# Antibody substitutions against a mycobacterial cupin domain-containing protein

The target was a cupin domain-containing protein from Mycobacteriaceae.

Target sequence: MKDTIARTLHLATDDLPWVTTSPGFEMRVLHSRPEEGFTVSQIRAQPGVVHGWHRHSAPVFGYTTAGAWGHDENYEYRPGSYIFETPGVVHRFLNGPEVTEATFISYSDAEFINLETNEVTSRLTQAAMLDVYLCGCDDLGVPRPPVLT

Starting Fv, with the heavy (H:) and light (L:) chains each numbered sequentially: VH: DVQLQESGPSLVKPSQTLSLTCSVTGDSITNLQWSWIRKFPGNRLEYMGFVDYDGDATYNPSLKSRISITRDTSKNQYYLDLNSVTTEDTATYYCANRNGNYWGQGTLVTVSA VL: DIVLTQSPATLSVTPGNSVSLSCRASQSVLEFVHWYQQKSHESPRLLIKYAWQLASGIPSRFSGSGSGTDFTLSINSVETEDFGMYFCQQRLELSYTFGGGTKLEIK

This is the structural model for those sequences.
């Protein structure tokens, strides 16, 4: 359990490396407080990257800073796009022809769905996402990355 | 080069506390997260828990009532305490970083009356 | 608890041949599987991270694949130093669980 005293916390995101989590998809974790129920992360996706069907049981907030991506082949989320994913929406991530960067604030785990059976096949917890990031940082030689926790 | 070395008793009596030390050289213990893992006779591995960058520990739920993982940054060491042991706790105990790329050589602890 | 089932329990191979070791999870663990090698009287050695990423210093004859419930460790052209135990570990949920192991032995 992390002890938090009331104050402003600051992170210069250039101090955080990008960690590859699947081919063509990088992420970094800015802030992770699973016991308070949220994680702030950023993604960087190479052209054409797709992430599978998933949902969240709580809101997800997103903001796009580069590229174009969407939940379908229209790639409608562009720099300046703010998105709010309502709880329970099943969708996937599709990247367009450019490198995309976006920031997400998640309030729950991601549940991955097999559309043929309509069953949850796995759950990506906020703790697991942070662990993957920290493992990647260690592999890159970045000890004690400055993730807010 | 990070190196880890377990130390502690090789024999513990039932109902006592098993206490082990992991000594870390080659880096500050505050730079990584540190785990204890054990291997039972018959080659079954069990992840016991870890201590994070700030010294906060997370434990395997099956052990939570009897396990403690702590550290001492001034000695560059971290520790395992396992209370109320039984013969079923006989195993080789390893320290490792959480990522699993640095391991100690392991220490066999036998729990026997 | 997520159970990992490794098969076969023992795999006999002539050096120079290629092999694949299987790890099946009781529920999807996405790509969150590590593979370890453990030779007699040695500590575990990390081979593969997150299903497919080769760990630092590991020879390229080792590779990993899979996602969801089915994972494979492949060794292309087995060498004599590769004989020993191989374990998969899921890292999606704490507690991280290990498979029961596959013993790779000389045929």
């Amino acid at each position: 359990m992390k002890d938090t005293i009331a104050r402003t916390l600051h992170l210069a995101t250039d101090d955080l490396p990008w960690v590859t989590t699947s081919p063509g998809f990088e992420m970094r974790v800015l802030h992770s407080r699973p016991e308070e129920g949220f994680t702030v992360s950023q993604i960087r996706a190479q052209p054409g990257v797709v992430h599978g069907w998933h949902r969240h049981s709580a809101p997800v907030f997103g903001y796009t800073t580069a590229g174009a991506w969407g939940h379908d082949e229209n790639y409608e989320y562009r720099p300046g796009s703010y998105i709010f994913e309502t709880p329970g929406v099943v969708h996937r991530f599709l990247n367009g022809p450019e490198v995309t960067e976006a920031t997400f604030i998640s309030y729950s785990d991601a549940e991955f769905i097999n559309l043929e059976t309509n069953e949850v096949t796995s759950r990506l917890t906020q703790a697991a996402m942070l662990d993957v990031y920290l493992c990647g940082c260690d592999d890159l030689g970045v000890p004690r990355p400055p993730v807010l926790t | 080069d990070v190196q880890l070395q377990e130390s502690g008793p090789s024999l513990v009596k039932p109902s006592q506390t098993l206490s082990l030390t992991c000594s870390v050289t080659g880096d500050s213990i505050t730079n990584l997260q540190w785990s204890w893992i054990r291997k039972f006779p018959g080659n079954r591995l069990e992840y016991m828990g870890f201590v994070d960058y700030d010294g906060d520990a997370t434990y395997n739920p099956s052990l939570k009532s009897r396990i403690s993982i702590t550290r001492d940054t001034s000695k560059n060491q971290y520790y395992l305490d396992l209370n109320s042991v039984t013969t079923e706790d006989t195993a080789t105990y390893y320290c490792a970083n959480r990522n699993g790329n640095y391991w100690g050589q392991g220490t066999l602890v036998t729990v026997s009356a | 608890d997520i159970v990992l089932t490794q098969s076969p329990a023992t795999l006999s191979v002539t050096p120079g041949n290629s092999v694949s070791l299987s790890c099946r999870a009781s529920q999807s663990v996405l790509e969150f599987v590590h593979w370890y090698q453990q030779k007699s009287h040695e500590s575990p050695r990390l081979l593969i991270k997150y299903a497919w990423q080769l760990a630092s210093g590991i020879p390229s004859r080792f590779s990993g694949s899979g996602s969801g419930t089915d994972f494979t460790l492949s060794i292309n052209s087995v060498e004599t130093e590769d004989f020993g135990m191989y374990f998969c570990q899921q890292r999606l949920e704490l507690s991280y669980t290990f498979g029961g192991g596959t013993k790779l032995e000389i045929k």

All structures were predicted, and every effect on binding was computed from them rather than measured.

## Step 1: H:Leu32Arg

H:Leu32Arg, in CDR-H1, improved the modelled interface. The leucine had rested against target Asp138, offering only a hydrocarbon to a charged group. Arginine formed a salt bridge there and took over from H:Asn31 in packing against target Pro143. Nearby, H:Thr30 and H:Tyr53 gained hydrogen bonds to target Arg144 and Pro143, respectively, so the benefit may have been spread across the patch. This design became the current lead.

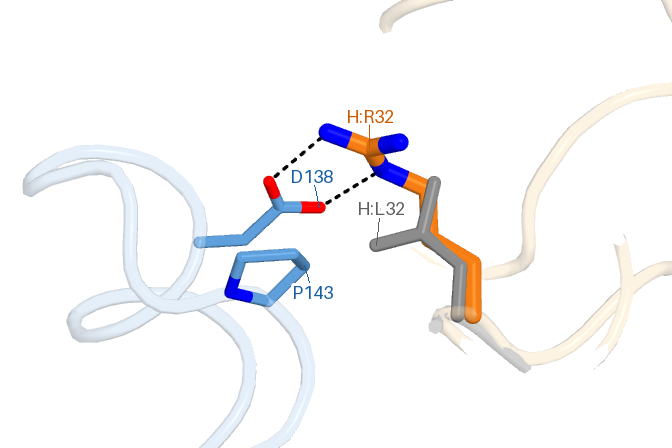
H:Leu32Arg beside target Asp138 and Pro143, with the old side chain gray, the new one orange and target residues blue. Only one of the repeated predictions is pictured each time, with dashes for its possible hydrogen bonds; the text follows the consensus of the predictions, so the two can differ.

## Step 2: H:Tyr53Asp

H:Tyr53Asp was expected to hurt binding severely and was discarded. This CDR-H2 tyrosine had lain against target Leu134 and Arg144 while hydrogen-bonding to the Pro143 backbone. Aspartate gained a salt bridge to Arg144 but lost the other two partners. H:Asp54 already paired with that arginine, so a second acid probably could not repay the loss of the ring.

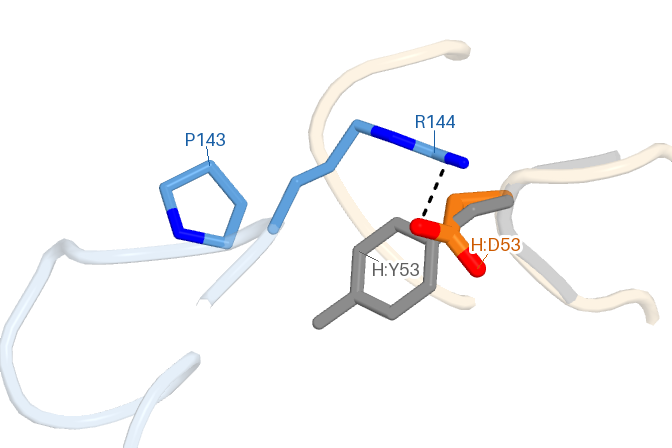
H:Tyr53Asp with target Pro143 and Arg144, the old binder laid onto the new pose.

## Step 3: H:Arg98Trp/L:Leu30Tyr

With H:Arg98Trp/L:Leu30Tyr, the modelled interface deteriorated sharply, and no reliable pose emerged. In the current lead, H:Arg98 of CDR-H3 formed a salt bridge with target Asp131, while L:Leu30 of CDR-L1 nestled against target Phe112, Ser122 and Leu124. Lost charge or added bulk could have been responsible, but the two substitutions could not be separated. Neither was kept.

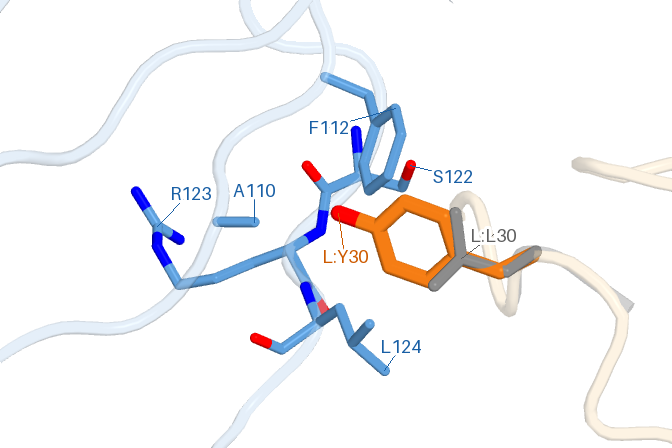
L:Leu30Tyr near target Phe112, Ser122 and Leu124, the variant laid onto the earlier design's pose.

## Step 4: L:Arg91Glu

L:Arg91Glu was predicted to hurt greatly and was rejected. The CDR-L3 arginine had also formed a salt bridge with target Asp131. The variant could not be placed with confidence, plausibly because reversing the charge turned attraction into repulsion.

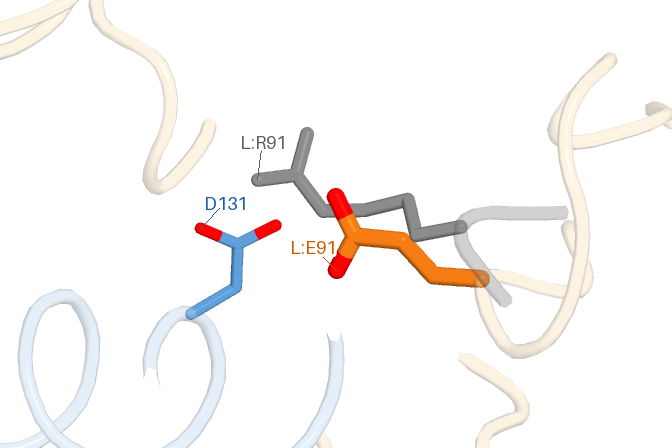
L:Arg91Glu and target Asp131.

## Step 5: H:Gln33Arg

H:Gln33Arg was expected to help, and it joined H:Leu32Arg in the current lead. The CDR-H1 glutamine had only grazed target Leu134. Arginine packed against that leucine and reached target Asp131, making a salt bridge and a hydrogen bond to its backbone. A long, positive side chain apparently suited this acidic stretch of helix.

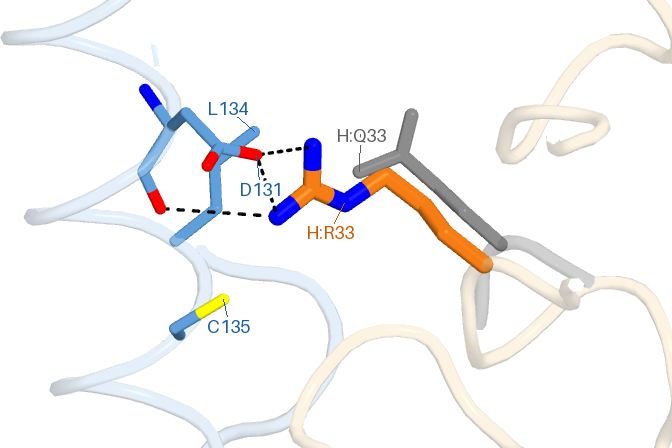
H:Gln33Arg with target Asp131, Leu134 and Cys135.

## Step 6: H:Arg32Ser

H:Arg32Ser left the modelled interface about as good as before. Serine gave up the salt bridge to target Asp138 and only brushed that residue and Pro143. The bridge thus seemed dispensable, at least with H:Arg33 present, and the earlier gain may have owed something to removing leucine. The current lead retained arginine.

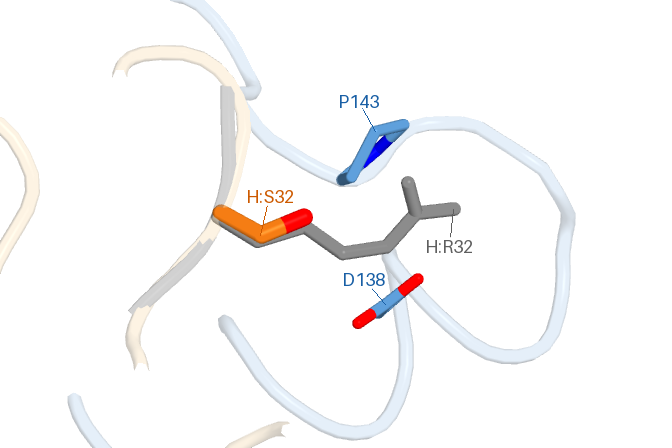
H:Arg32Ser beside target Asp138 and Pro143.

## Step 7: L:Leu30Gly

A steep deterioration of the modelled interface followed L:Leu30Gly, which was set aside. Leucine had packed against target Phe112 and Ser122, whereas glycine scarcely reached Ser122 and Arg123. L:Ser28 also lost its backbone hydrogen bond to target Thr121, and L:Leu92 lost contact with target Leu124. The leucine probably served as a hydrophobic anchor, holding neighboring residues against the target strand.

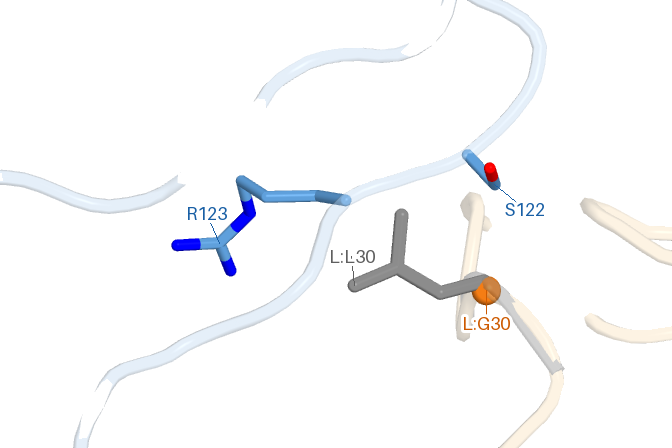
L:Leu30Gly with target Ser122 and Arg123, the old binder laid onto the new pose.

## Step 8: H:Asn31Asp

H:Asn31Asp was expected to make little difference and was not adopted. Both side chains sat at the fringe of CDR-H1's contact with target Pro143 and Arg144. Despite the nearby arginine, the added negative charge formed no salt bridge.

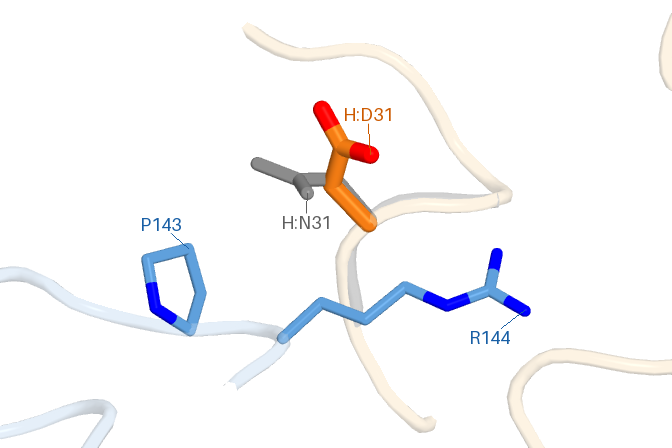
H:Asn31Asp near target Pro143 and Arg144.

## Step 9: H:Arg32Ser/L:Leu30Pro

The modelled interface deteriorated badly with H:Arg32Ser/L:Leu30Pro, so the current lead stood. Serine again lost the bridge to target Asp138, while proline kept contact with target Ser122 but not Phe112. Because H:Arg32Ser alone had been neutral, proline was the likely cause. Like glycine, it seemed unable to supply leucine's hydrophobic reach, and it may also have constrained the loop.

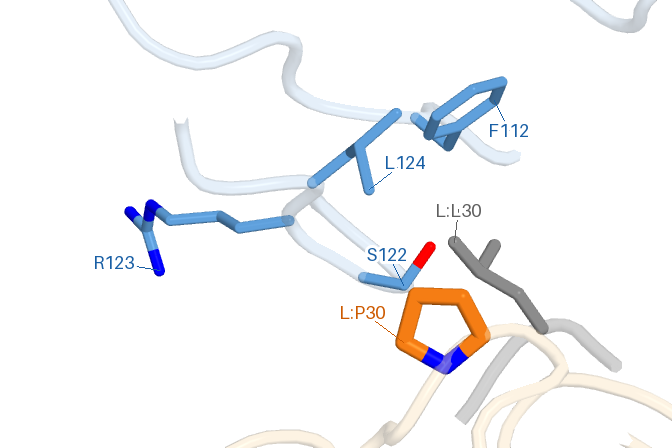
L:Leu30Pro among target Phe112, Ser122, Arg123 and Leu124.

## Step 10: L:Glu31Gln

Predicted binding hardly moved with L:Glu31Gln, and glutamate stayed. It had packed against target Ser22, while glutamine made only glancing contact with Thr21 and Ser22. Neither the charge nor the close contact appeared important at this CDR-L1 position.

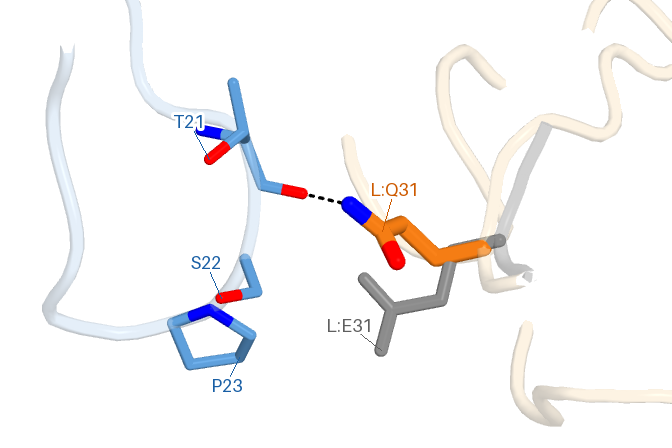
L:Glu31Gln beside target Thr21, Ser22 and Pro23.

## Step 11: H:Arg98Tyr

H:Arg98Tyr was expected to hurt considerably and was dropped. Tyrosine hydrogen-bonded to target Asp131 and packed against it and Cys135, but the salt bridge was gone. The light chain also lost contacts with target Thr121 and Leu124. A neutral aromatic residue seemed a poor replacement for the positive charge, consistent with the tryptophan variant in step 3.

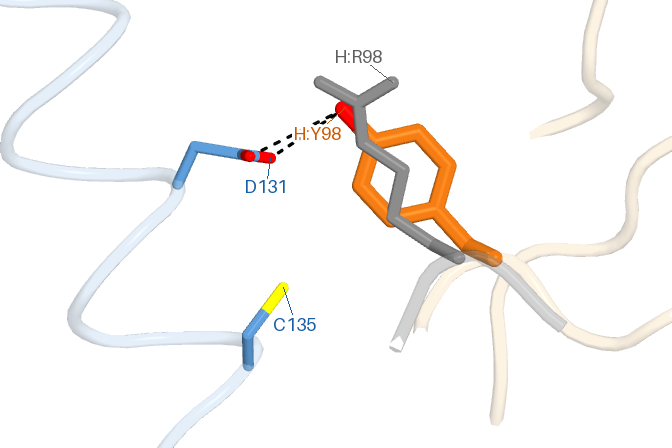
H:Arg98Tyr with target Asp131 and Cys135.

## Step 12: H:Asn99Ser/L:Trp52Phe

Together, H:Asn99Ser/L:Trp52Phe improved the modelled interface, and both entered the current lead. In CDR-H3, asparagine had hydrogen-bonded to target Asp139 and the Cys135 backbone. Serine bonded to Asp138 instead, still packing against Cys135 and Asp138. In CDR-L2, phenylalanine kept tryptophan's contacts with target Thr20 and Pro23 and added Ser22.

New hydrogen bonds also linked H:Asn97 to Asp138 and L:Tyr50 to the target Val132 backbone. The smaller side chains may have let the loops settle closer, though neither substitution could be credited individually.

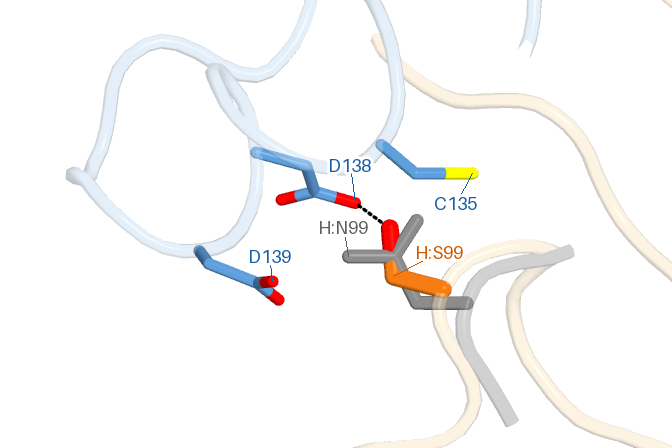
H:Asn99Ser with target Cys135, Asp138 and Asp139.

## Step 13: H:Ser99Lys/L:Tyr96Met

H:Ser99Lys/L:Tyr96Met was expected to hurt and was not carried forward. Lysine traded serine's hydrogen bond to target Asp138 for a salt bridge to Asp139. Methionine, in CDR-L3, lost tyrosine's hydrogen bond to target Asp131 and found no stable partner. Hydrogen bonds from H:Arg33, H:Asn97 and L:Ser28 disappeared too. The new bridge apparently did not offset these losses, but which substitution did the damage remained unclear.

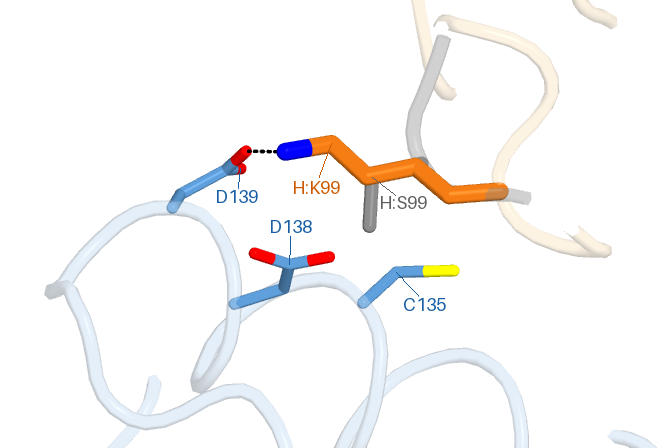
H:Ser99Lys with target Cys135, Asp138 and Asp139.

## Step 14: H:Arg33Lys

After H:Arg33Lys, the modelled interface was essentially as good, and arginine was retained. Lysine preserved the salt bridge to target Asp131 without the backbone hydrogen bond or the packing against Leu134. This suggested that positive charge was the main advantage over the original glutamine.

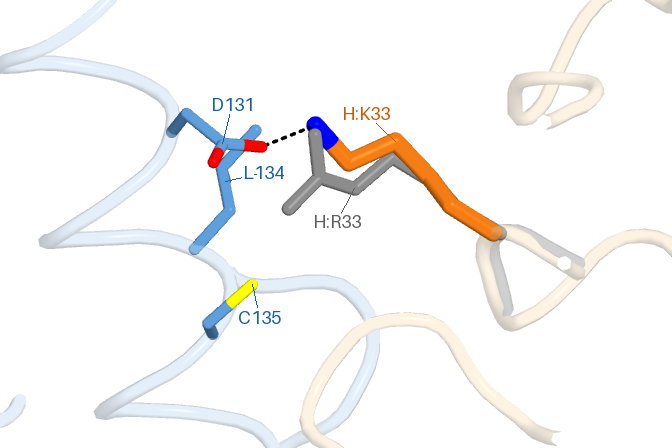
H:Arg33Lys with target Asp131, Leu134 and Cys135.

## Step 15: L:Tyr50Pro/L:Tyr96Leu

L:Tyr50Pro/L:Tyr96Leu was expected neither to help nor to hurt, and the current lead remained. Proline in CDR-L2 lost tyrosine's packing and hydrogen bond with target Val132, and leucine lost the bond to Asp131. L:Phe52 also lost its contacts, while L:Phe32 and L:Ala51 gained target Thr21 and Ser22, respectively. The contacts did not explain why so much loss was tolerated.

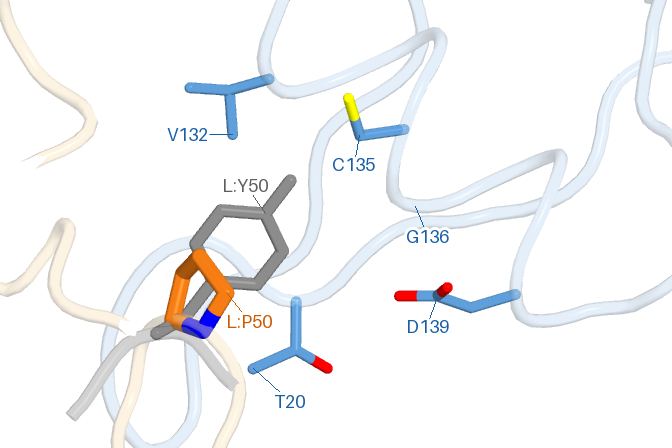
L:Tyr50Pro near target Thr20, Val132, Cys135 and Asp139.

## The best design and what the target wanted

The best design came from step 12 and carried H:Leu32Arg/H:Gln33Arg/H:Asn99Ser/L:Trp52Phe. Its interface was confidently modelled and far better than the starting prediction.

Final sequences: VH: DVQLQESGPSLVKPSQTLSLTCSVTGDSITNRRWSWIRKFPGNRLEYMGFVDYDGDATYNPSLKSRISITRDTSKNQYYLDLNSVTTEDTATYYCANRSGNYWGQGTLVTVSA VL: DIVLTQSPATLSVTPGNSVSLSCRASQSVLEFVHWYQQKSHESPRLLIKYAFQLASGIPSRFSGSGSGTDFTLSINSVETEDFGMYFCQQRLELSYTFGGGTKLEIK

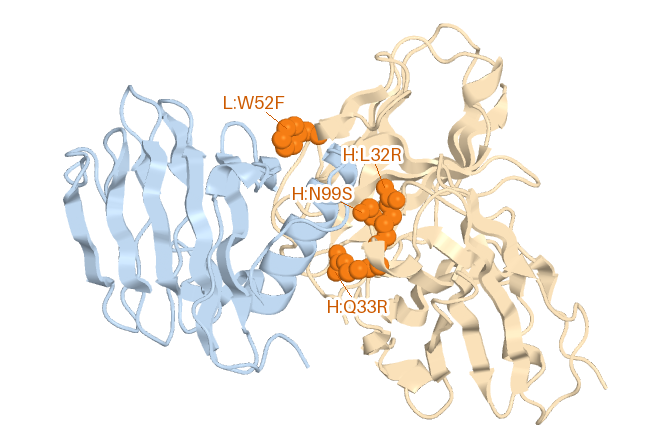
The whole final complex, with the target pale blue, the binder pale orange and side chains that differ from the start as orange spheres.

The predictions favored positive charge facing the target's acidic helix, above all Asp131: arginine at H:98, and arginine or lysine at H:33. They also favored keeping L:Arg91, although its bridge was not among the final contacts. On either side, they favored leucine at L:30 against target Phe112 and Leu124, and tyrosine at H:53 against target Leu134, Pro143 and Arg144. Serine at H:99 and phenylalanine at L:52 were favored as a pair, while H:31, H:32 and L:31 allowed some variation.

The changes to avoid, according to the models, were an acid at L:91, an aromatic in place of H:Arg98, glycine or proline at L:30, and aspartate at H:53. An added salt bridge was not enough when it came at the cost of established packing or hydrogen bonds.